Target, a transmembrane protein from Planctomycetota (possibly a single domain of it): MTSKKLTLADLENNEPLPEILEAEWAKDQVLQLFADLSEGADVQHVQMKSTATDATVSLAEAASAFAADEAQAIQVRYVFENEMWCDTIMPGNPTTKIIRNRLPTG

Starting design, a 79-residue minibinder: MRLRFRRRRGSAFDYAWYLALRARARRRGLPLAEANLMPTPEDVAIVRRFYAENRGRMSPEEREEVQAAIRVMEELVAR

Predicted structure:
């Protein structure tokens, strides 16, 4: 019996991992992301970390908190073009980092 | 959506990121698509253990990519 874990080579030979996308955007670009998600995506869940809290919020609440520089981290799970996505938004200065990953449904 | 993204170039970052997501989903008893909550210290520990166990089989680029994923997760935990 073995307790060995899969190697990176084994993973590359199995099912390909969904690509992870990243961006570093100015505040206005992130505000546009919130607008785009509101207009074009089926938002399933929004989690927001702010001072001493980590809670489920609406997309509008997250957008407002981001605009006011009150959000420390935001994660949006949504459906777009029949794919499930997660955007992890890490506000910063001068830019905000965003990591977008697909969520396999199978 | 017309927003521009830079593609991650290393599969090692992707694996580390999804390892943490899968571990989180497993602990919560949810499908991956329903368990995309913020990383926890336990997720970071899992990825750090993966790194420690496998770094000898990684290229320098792969090591850098896994460490980058760990740094992002640690930052999210700290926030």
């Amino acid at each position: 019996m073995t307790s060995k874990k899969l190697t990176l080579a084994d993973l590359e030979n199995n099912e390909p991992l969904p690509e992870i996308l990243e961006a570093e955007w100015a505040k206005d670009q992130v505000l546009q992301l919130f607008a785009d998600l509101s207009e074009g995506a089926d938002v399933q869940h929004v989690q927001m970390k702010s001072t001493a809290t980590d809670a489920t919020v609406s997309l509008a609440e997250a957008a407002s908190a981001f605009a006011a520089d009150e959000a420390q981290a935001i994660q949006v799970r949504y459906v777009f073009e029949n794919e499930m996505w997660c955007d992890t938004i890490m506000p910063g200065n001068p830019t905000t980092k965003i990591i977008r990953n697909r969520l396999p449904t199978g | 959506m017309r927003l521009r993204f830079r593609r991650r170039r290393g599969s090692a970052f992707d694996y580390a990121w999804y390892l943490a997501l899968r571990a989180r989903a497993r602990r919560r008893g949810l499908p991956l698509a329903e368990a995309n909550l913020m990383p926890t210290p336990e997720d970071v520990a899992i990825v750090r253990r993966f790194y420690a166990e496998n770094r000898g089989r990684m290229s320098p680029e792969e090591r850098e990519e896994v460490q980058a994923a760990i740094r992002v997760m640690e930052e999210l935990v700290a926030r």

The site spans the target's strands and neighboring loops. A short binder strand pairs with target I20 and E22, and the first helix lies over target I20 and N101. A binder loop follows target Q75 and R77, and the last helix meets target K49 and M90. All structures and binding outcomes here come from computation, not experiment.

Every substitution is in the binder. Each mutant is built on the current lead, initially the starting design, and compared with it.

## Mutant 1

The substitutions are A to L at position 33, E to Q at 75 and V to L at 77. Binder A33 touches target R77 and M84, E75 touches target M90, and the V77 backbone hydrogen-bonds to target K49. If these substitutions were made, binding would be expected to be compromised. All those contacts survive, leaving the decline unexplained.

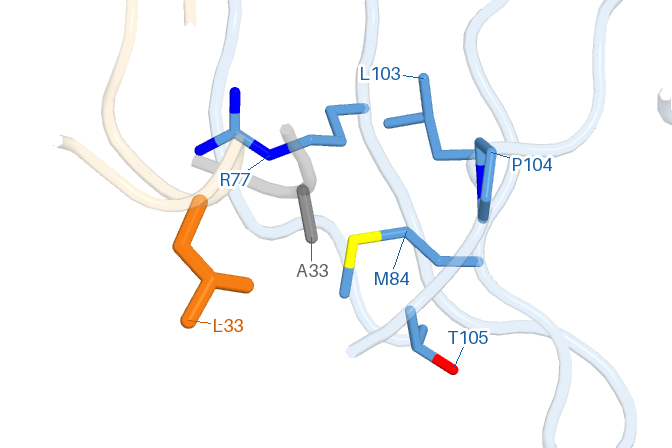
A to L at position 33 near target R77 and M84, with the old side chain gray, the new one orange and target residues blue. These views use one predicted model apiece and draw its polar contacts as dashes; a bond that most other predictions lack is treated as absent in the text.

## Mutant 2

W changes to Q at position 17, and R to M at 79. The tryptophan covers target I20 and I99 and hydrogen-bonds to N101, while the arginine bonds to the backbone of target Q72 and P91. For this variant, predicted binding strength shrinks sharply. No reliable binding arrangement emerges, plausibly because glutamine lacks the broad ring and methionine cannot donate side-chain hydrogen bonds.

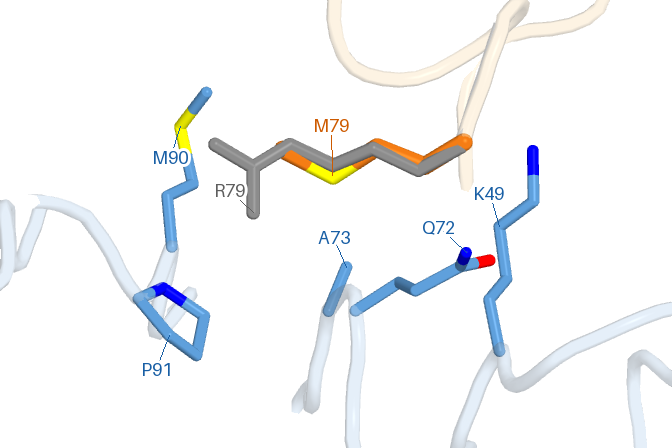
R to M at position 79, near target Q72, M90 and P91.

## Mutant 3

R changes to M at position 8, and F to Y at 50. The arginine pairs with the target I20 backbone and forms a salt bridge with E22; the phenylalanine touches target L8. Relative to the current lead, this mutant is predicted to bind much worse. The binder shifts, methionine only grazes target I20, and tyrosine finds no lasting partner. Losing the charge pair may loosen the strand.

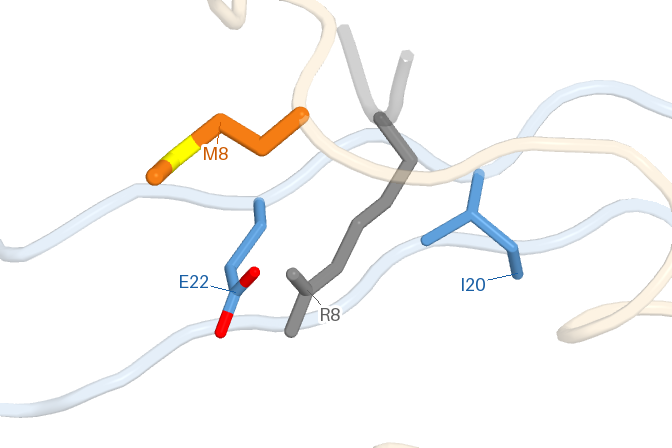
R to M at position 8, beside target I20 and E22.

## Mutant 4

R changes to Y at position 7, and M to E at 38. The arginine forms a salt bridge with target E19, and the methionine nestles among target Q47, K49, A73, I74 and Q75. Modelled binding worsens greatly. Tyrosine keeps contact but cannot pair charges, while glutamate gives up methionine's contacts and sits near target D54, where repulsion is likely.

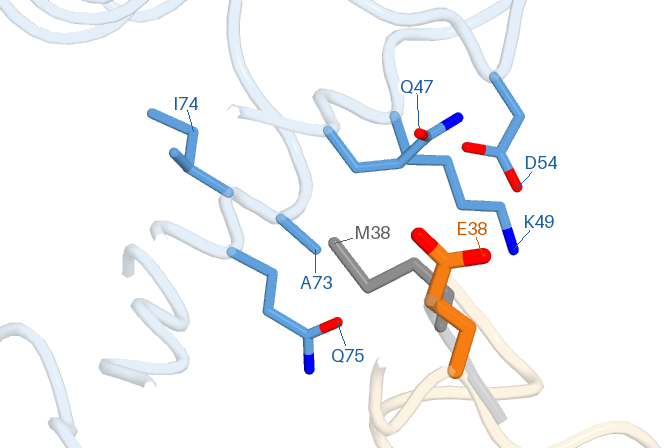
M to E at position 38, near target K49, D54 and Q75.

## Mutant 5

The substitutions are L to F at position 3, F to V at 13 and W to Q at 17. The leucine touches target W25 and L33, and both aromatics lie against target I20. The result is predicted to be a poorer binder than the current lead. The new phenylalanine also reaches target D36, but positions 13 and 17 disengage and binder Y18 loses contacts. Smaller side chains apparently leave the I20 patch poorly covered.

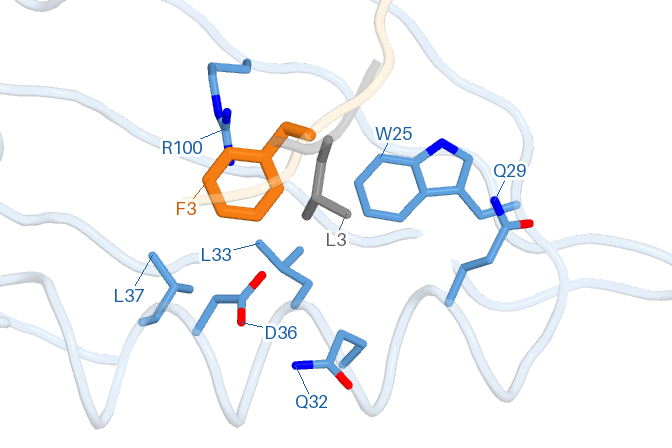
L to F at position 3, near target W25, L33 and D36.

## Mutant 6

R changes to N at position 6, and R to H at 57. The first arginine pairs its backbone with target E22; the second brushes target K5 and T7. With these substitutions, predicted binding would be severely compromised. The backbone bond remains and histidine meets target K4, but binder contacts with target I20, W25 and L33 are lost elsewhere. Neither substitution can be singled out.

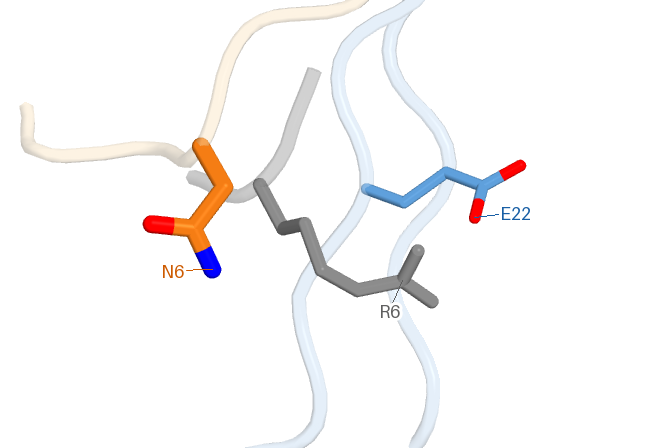
R to N at position 6, beside target E22.

## Mutant 7

R to N at position 6, opposite target E22, now accompanies D to G at 14, where aspartate touches target I20. For this variant, the expected strength of binding shrinks. The backbone bond again survives, but glycine scarcely reaches target I20, and binder Y18 loses that contact. Glycine offers no side chain and may also destabilize the helix.

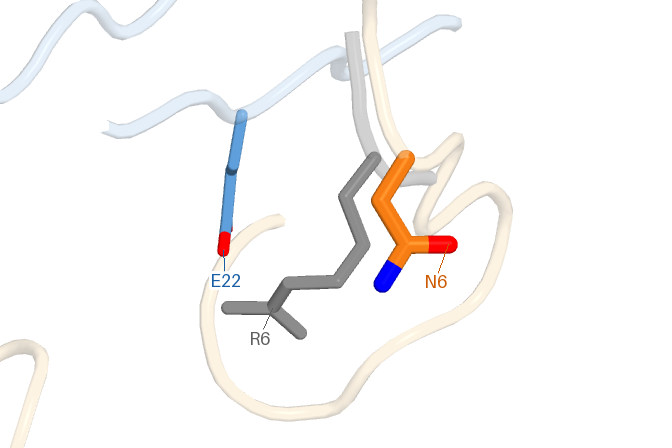
R to N at position 6, with target E22.

## Mutant 8

The substitutions are F to Y at position 5, R to W at 7 and L to Y at 21. The phenylalanine sits among target L21, W25, I98 and R100, the arginine pairs with target E19, and the leucine grazes target N101 and L103. Relative to the current lead, this mutant is expected to bind far worse. Binder Y21 meets target L103, but the binder shifts and W7 takes the pocket from position 5. The two aromatics may compete for one site.

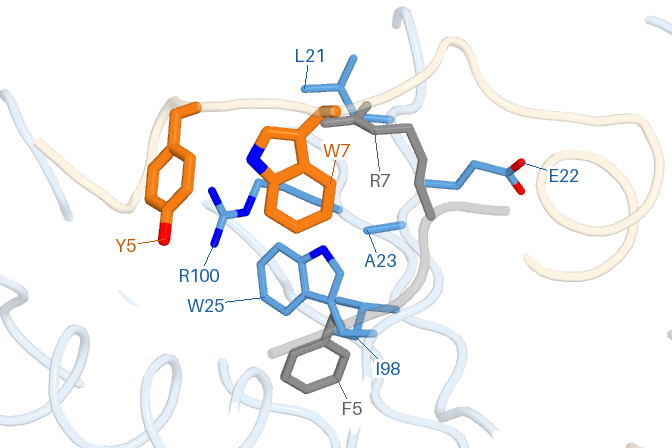
R to W at position 7 and F to Y at 5 near target W25, I98 and R100, with the old binder laid onto the new pose.

## Mutant 9

The substitutions are F to L at position 5, A to D at 33 and F to M at 50. The original residues touch the target's W25 pocket, M84 and L8, respectively. Predicted binding worsens. Leucine stays in the pocket but misses target I98, aspartate loses target M84, and methionine has no stable contact. Reduced nonpolar contact is a plausible cause.

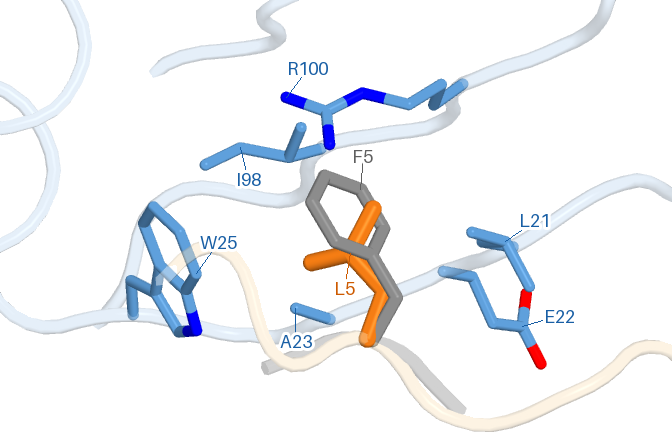
F to L at position 5, among target L21, W25, I98 and R100.

## Mutant 10

A changes to F at position 12, and F to Y at 13. The alanine grazes target L8, and the phenylalanine rests on target I20. This combination is modelled as a weaker binder than the current lead. Binder F12 now lies against target L8, but Y13 disengages and W17 loses its hydrogen bond to target N101. The added bulk may unseat the helix.

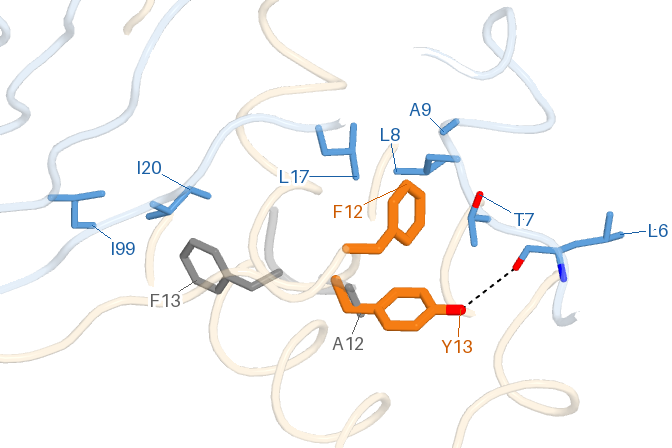
A to F at position 12 and F to Y at 13, near target L8, L17 and I20.

## Mutant 11

A changes to G at position 33, and E to I at 34. The alanine touches target M84 and bonds to R77, which the glutamate only brushes. If both substitutions were made, binding would be expected to suffer. Both new residues bond to target R77 through their backbones, but the M84 contact disappears. That loss, or a more flexible loop, may be responsible.

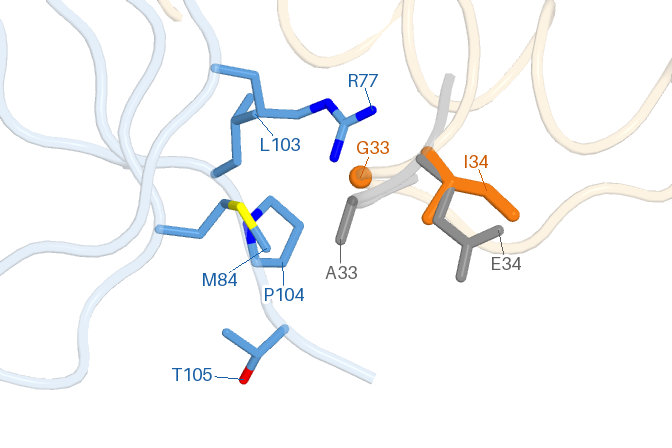
A to G at position 33 and E to I at 34, near target R77 and M84.

## Mutant 12

M changes to Q at position 38, and R to H at 79. The methionine lies between target Q47, K49 and A73, and the arginine bonds to the backbone of target Q72 and P91. For this variant, computed binding strength falls steeply. The complex cannot be modelled reliably. Glutamine may be too polar for the first site, and histidine too short for the second.

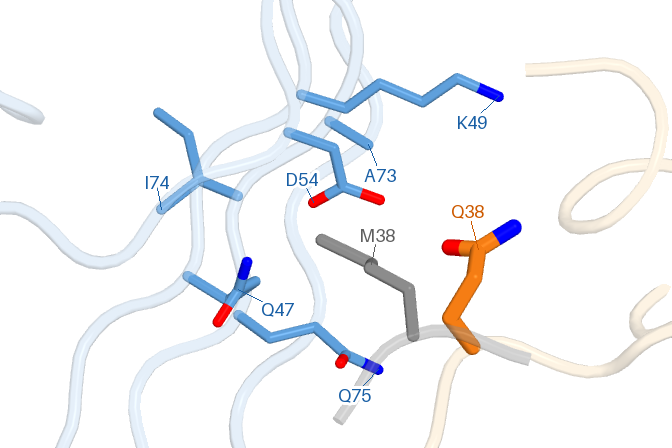
M to Q at position 38, among target Q47, K49, A73 and Q75.

## Mutant 13

R changes to Y at position 8, and A to M at 33. The arginine engages target I20 and E22, and the alanine target R77 and M84. Relative to the current lead, this mutant is predicted to bind worse. Methionine merely preserves alanine's contacts, while tyrosine holds none steadily. As in mutant 3, the lost salt bridge is a likely contributor.

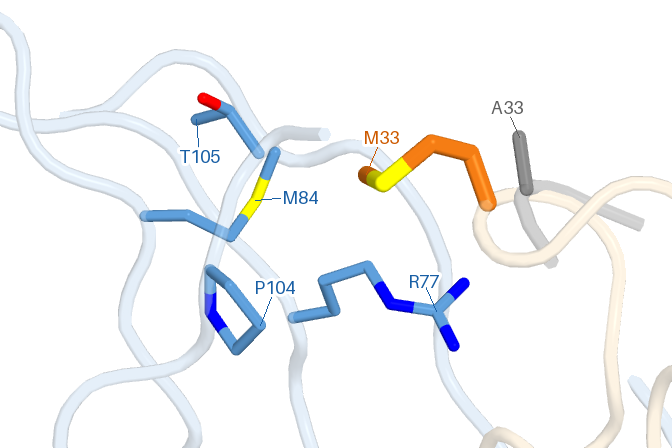
A to M at position 33 near target R77 and M84, with the old binder laid onto the new pose.

## Mutant 14

The substitutions are M to Q at position 1, L to E at 3 and M to W at 38. The first two residues cover target groups including Y78, F80, W25 and L33, and the third lies by target K49 and A73. Modelled binding worsens drastically, and the binder's placement becomes uncertain. Polar residues probably suit the nonpolar patch poorly, and tryptophan may be too bulky at 38.

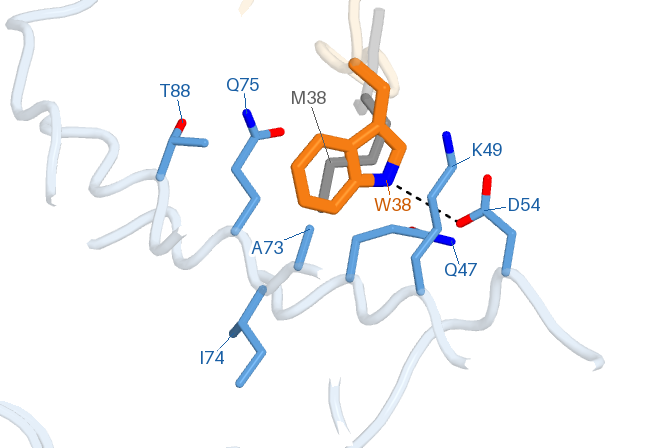
M to W at position 38, near target Q47, K49 and A73.

## Mutant 15

L changes to M at position 3, and A to R at 33. The leucine touches target W25 and L33, and the alanine target R77 and M84. This pair is predicted to make a better binder than the current lead, and both substitutions carry forward. The old contacts remain, methionine adds target D36, and arginine reaches target T105 and hydrogen-bonds to the L103 backbone. Arginine combines length with a donor tip, unlike the other residues tried here, though methionine may share the credit.

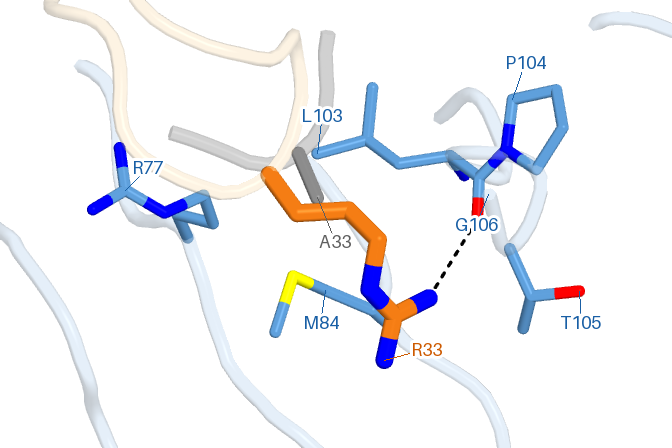
A to R at position 33, near target M84, L103 and T105.

## Mutant 16

The substitutions are F to W at position 5, D to A at 14 and M to F at 73. The phenylalanine occupies the target's W25 pocket, the aspartate touches target I20, and the methionine has no lasting target contact. With these substitutions, binding would be expected to improve, and all three join the current lead.

Tryptophan lies against target A23, W25, I98 and R100, alanine adds target L17, and binder F73 stays uninvolved. The strand pairing also changes, with binder R7 and R9 bonding to the backbones of target E22 and I20. A broader ring and a small, helix-friendly nonpolar residue may both help.

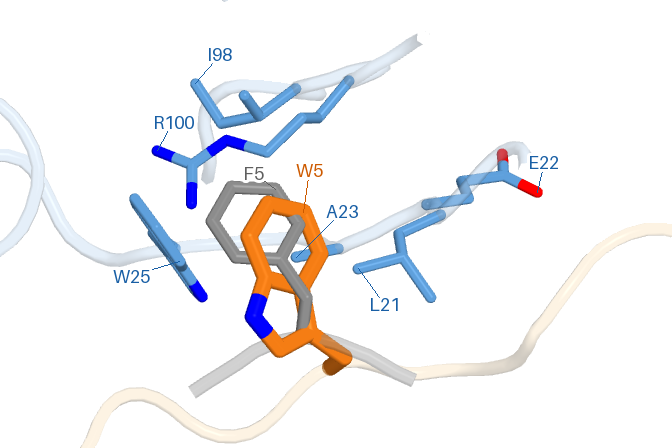
F to W at position 5, among target A23, W25, I98 and R100.

## Mutant 17

P changes to I at position 39, and R to D at 57. The proline grazes target Q75, and the arginine touches target L6. For this variant, predicted binding strength grows, and both substitutions are kept. Neither new residue makes firm contact, although binder Y15 gains target L6 and R33 settles against target L103. Aspartate may suit the nearby target K5, but the contacts do not clearly explain the gain.

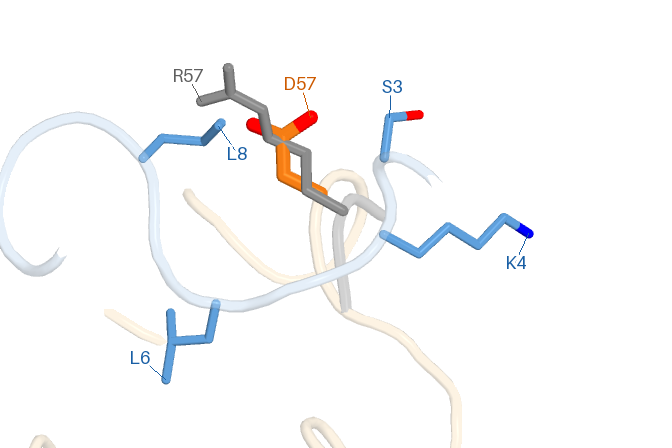
R to D at position 57, near target K4, L6 and L8.

## Mutant 18

The substitutions are M to F at position 1, E to N at 75 and L to Q at 76. The methionine now only brushes target D36, the glutamate touches target M90, and the leucine covers target T88 and M90. Relative to the current lead, this mutant is computed to bind much worse. No dependable arrangement is found, perhaps because the last helix loses nonpolar surface facing target M90.

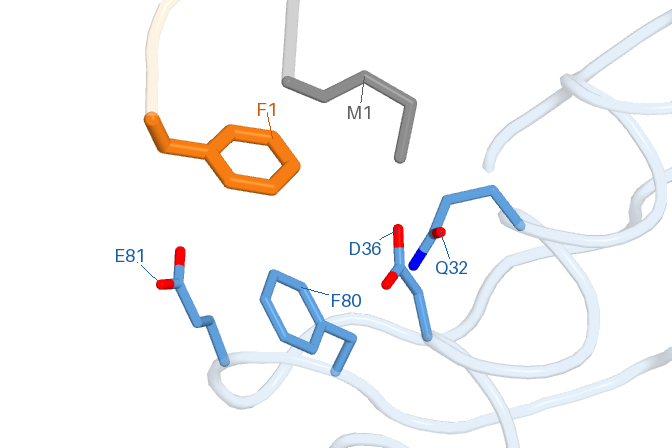
M to F at position 1 near target D36 and F80, with the variant laid onto the earlier design's pose.

## Mutant 19

A changes to T at position 14, and E to A at 75. The alanine touches target L17 and I20, and the glutamate target M90. Expected binding worsens markedly. Threonine keeps both contacts, but the new alanine hardly reaches target M90, and binder R33 loses its bond to target L103. Shortening position 75 may matter, as may threonine's poorer fit to a helix.

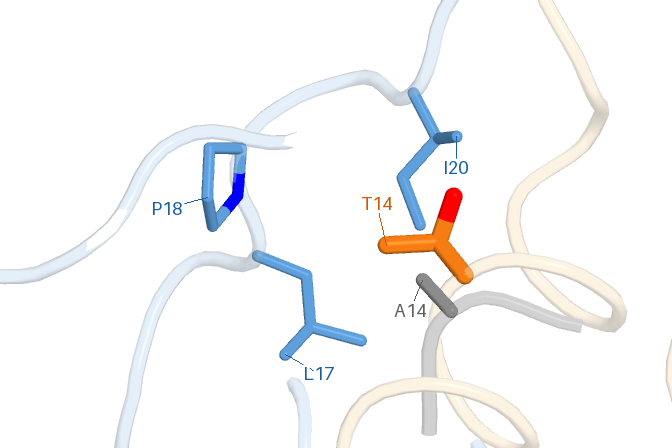
A to T at position 14, beside target L17, P18 and I20.

## The final design

Mutant 17 is the best design overall, with a confidently modelled interface and far better predicted binding than the start. It combines the substitutions of mutants 15, 16 and 17.

Final sequence: MRMRWRRRRGSAFAYAWYLALRARARRRGLPLREANLMITPEDVAIVRRFYAENRGDMSPEEREEVQAAIRVFEELVAR

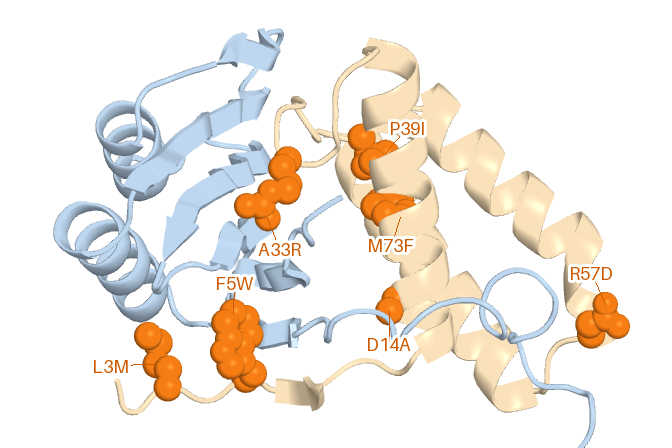
The final complex, with the target pale blue, the binder pale orange and side chains that differ from the start as orange spheres.

Because substitutions were always combined, individual preferences remain inferences. The predictions favor a large aromatic at binder position 5, against target W25, I98 and R100, with methionine nearby at 3. They favor arginines at 6 to 9, whose backbones pair with the target strand and whose charges complement target E19, E22 and E24. Around target I20, they favor binder F13, W17 and Y18 with a small alanine at 14.

Farther along, the predictions favor arginine at 33 to reach the target L103 backbone, and methionine at 38 beside target K49 and A73. They also favor keeping binder E75 and L76 against target M90, and R79 bonded to the backbone of target Q72 and P91. They disfavor removing the strand's positive charges, adding a competing aromatic at 7, shrinking the rings at 13 and 17, and placing acidic, polar or bulky residues at 38.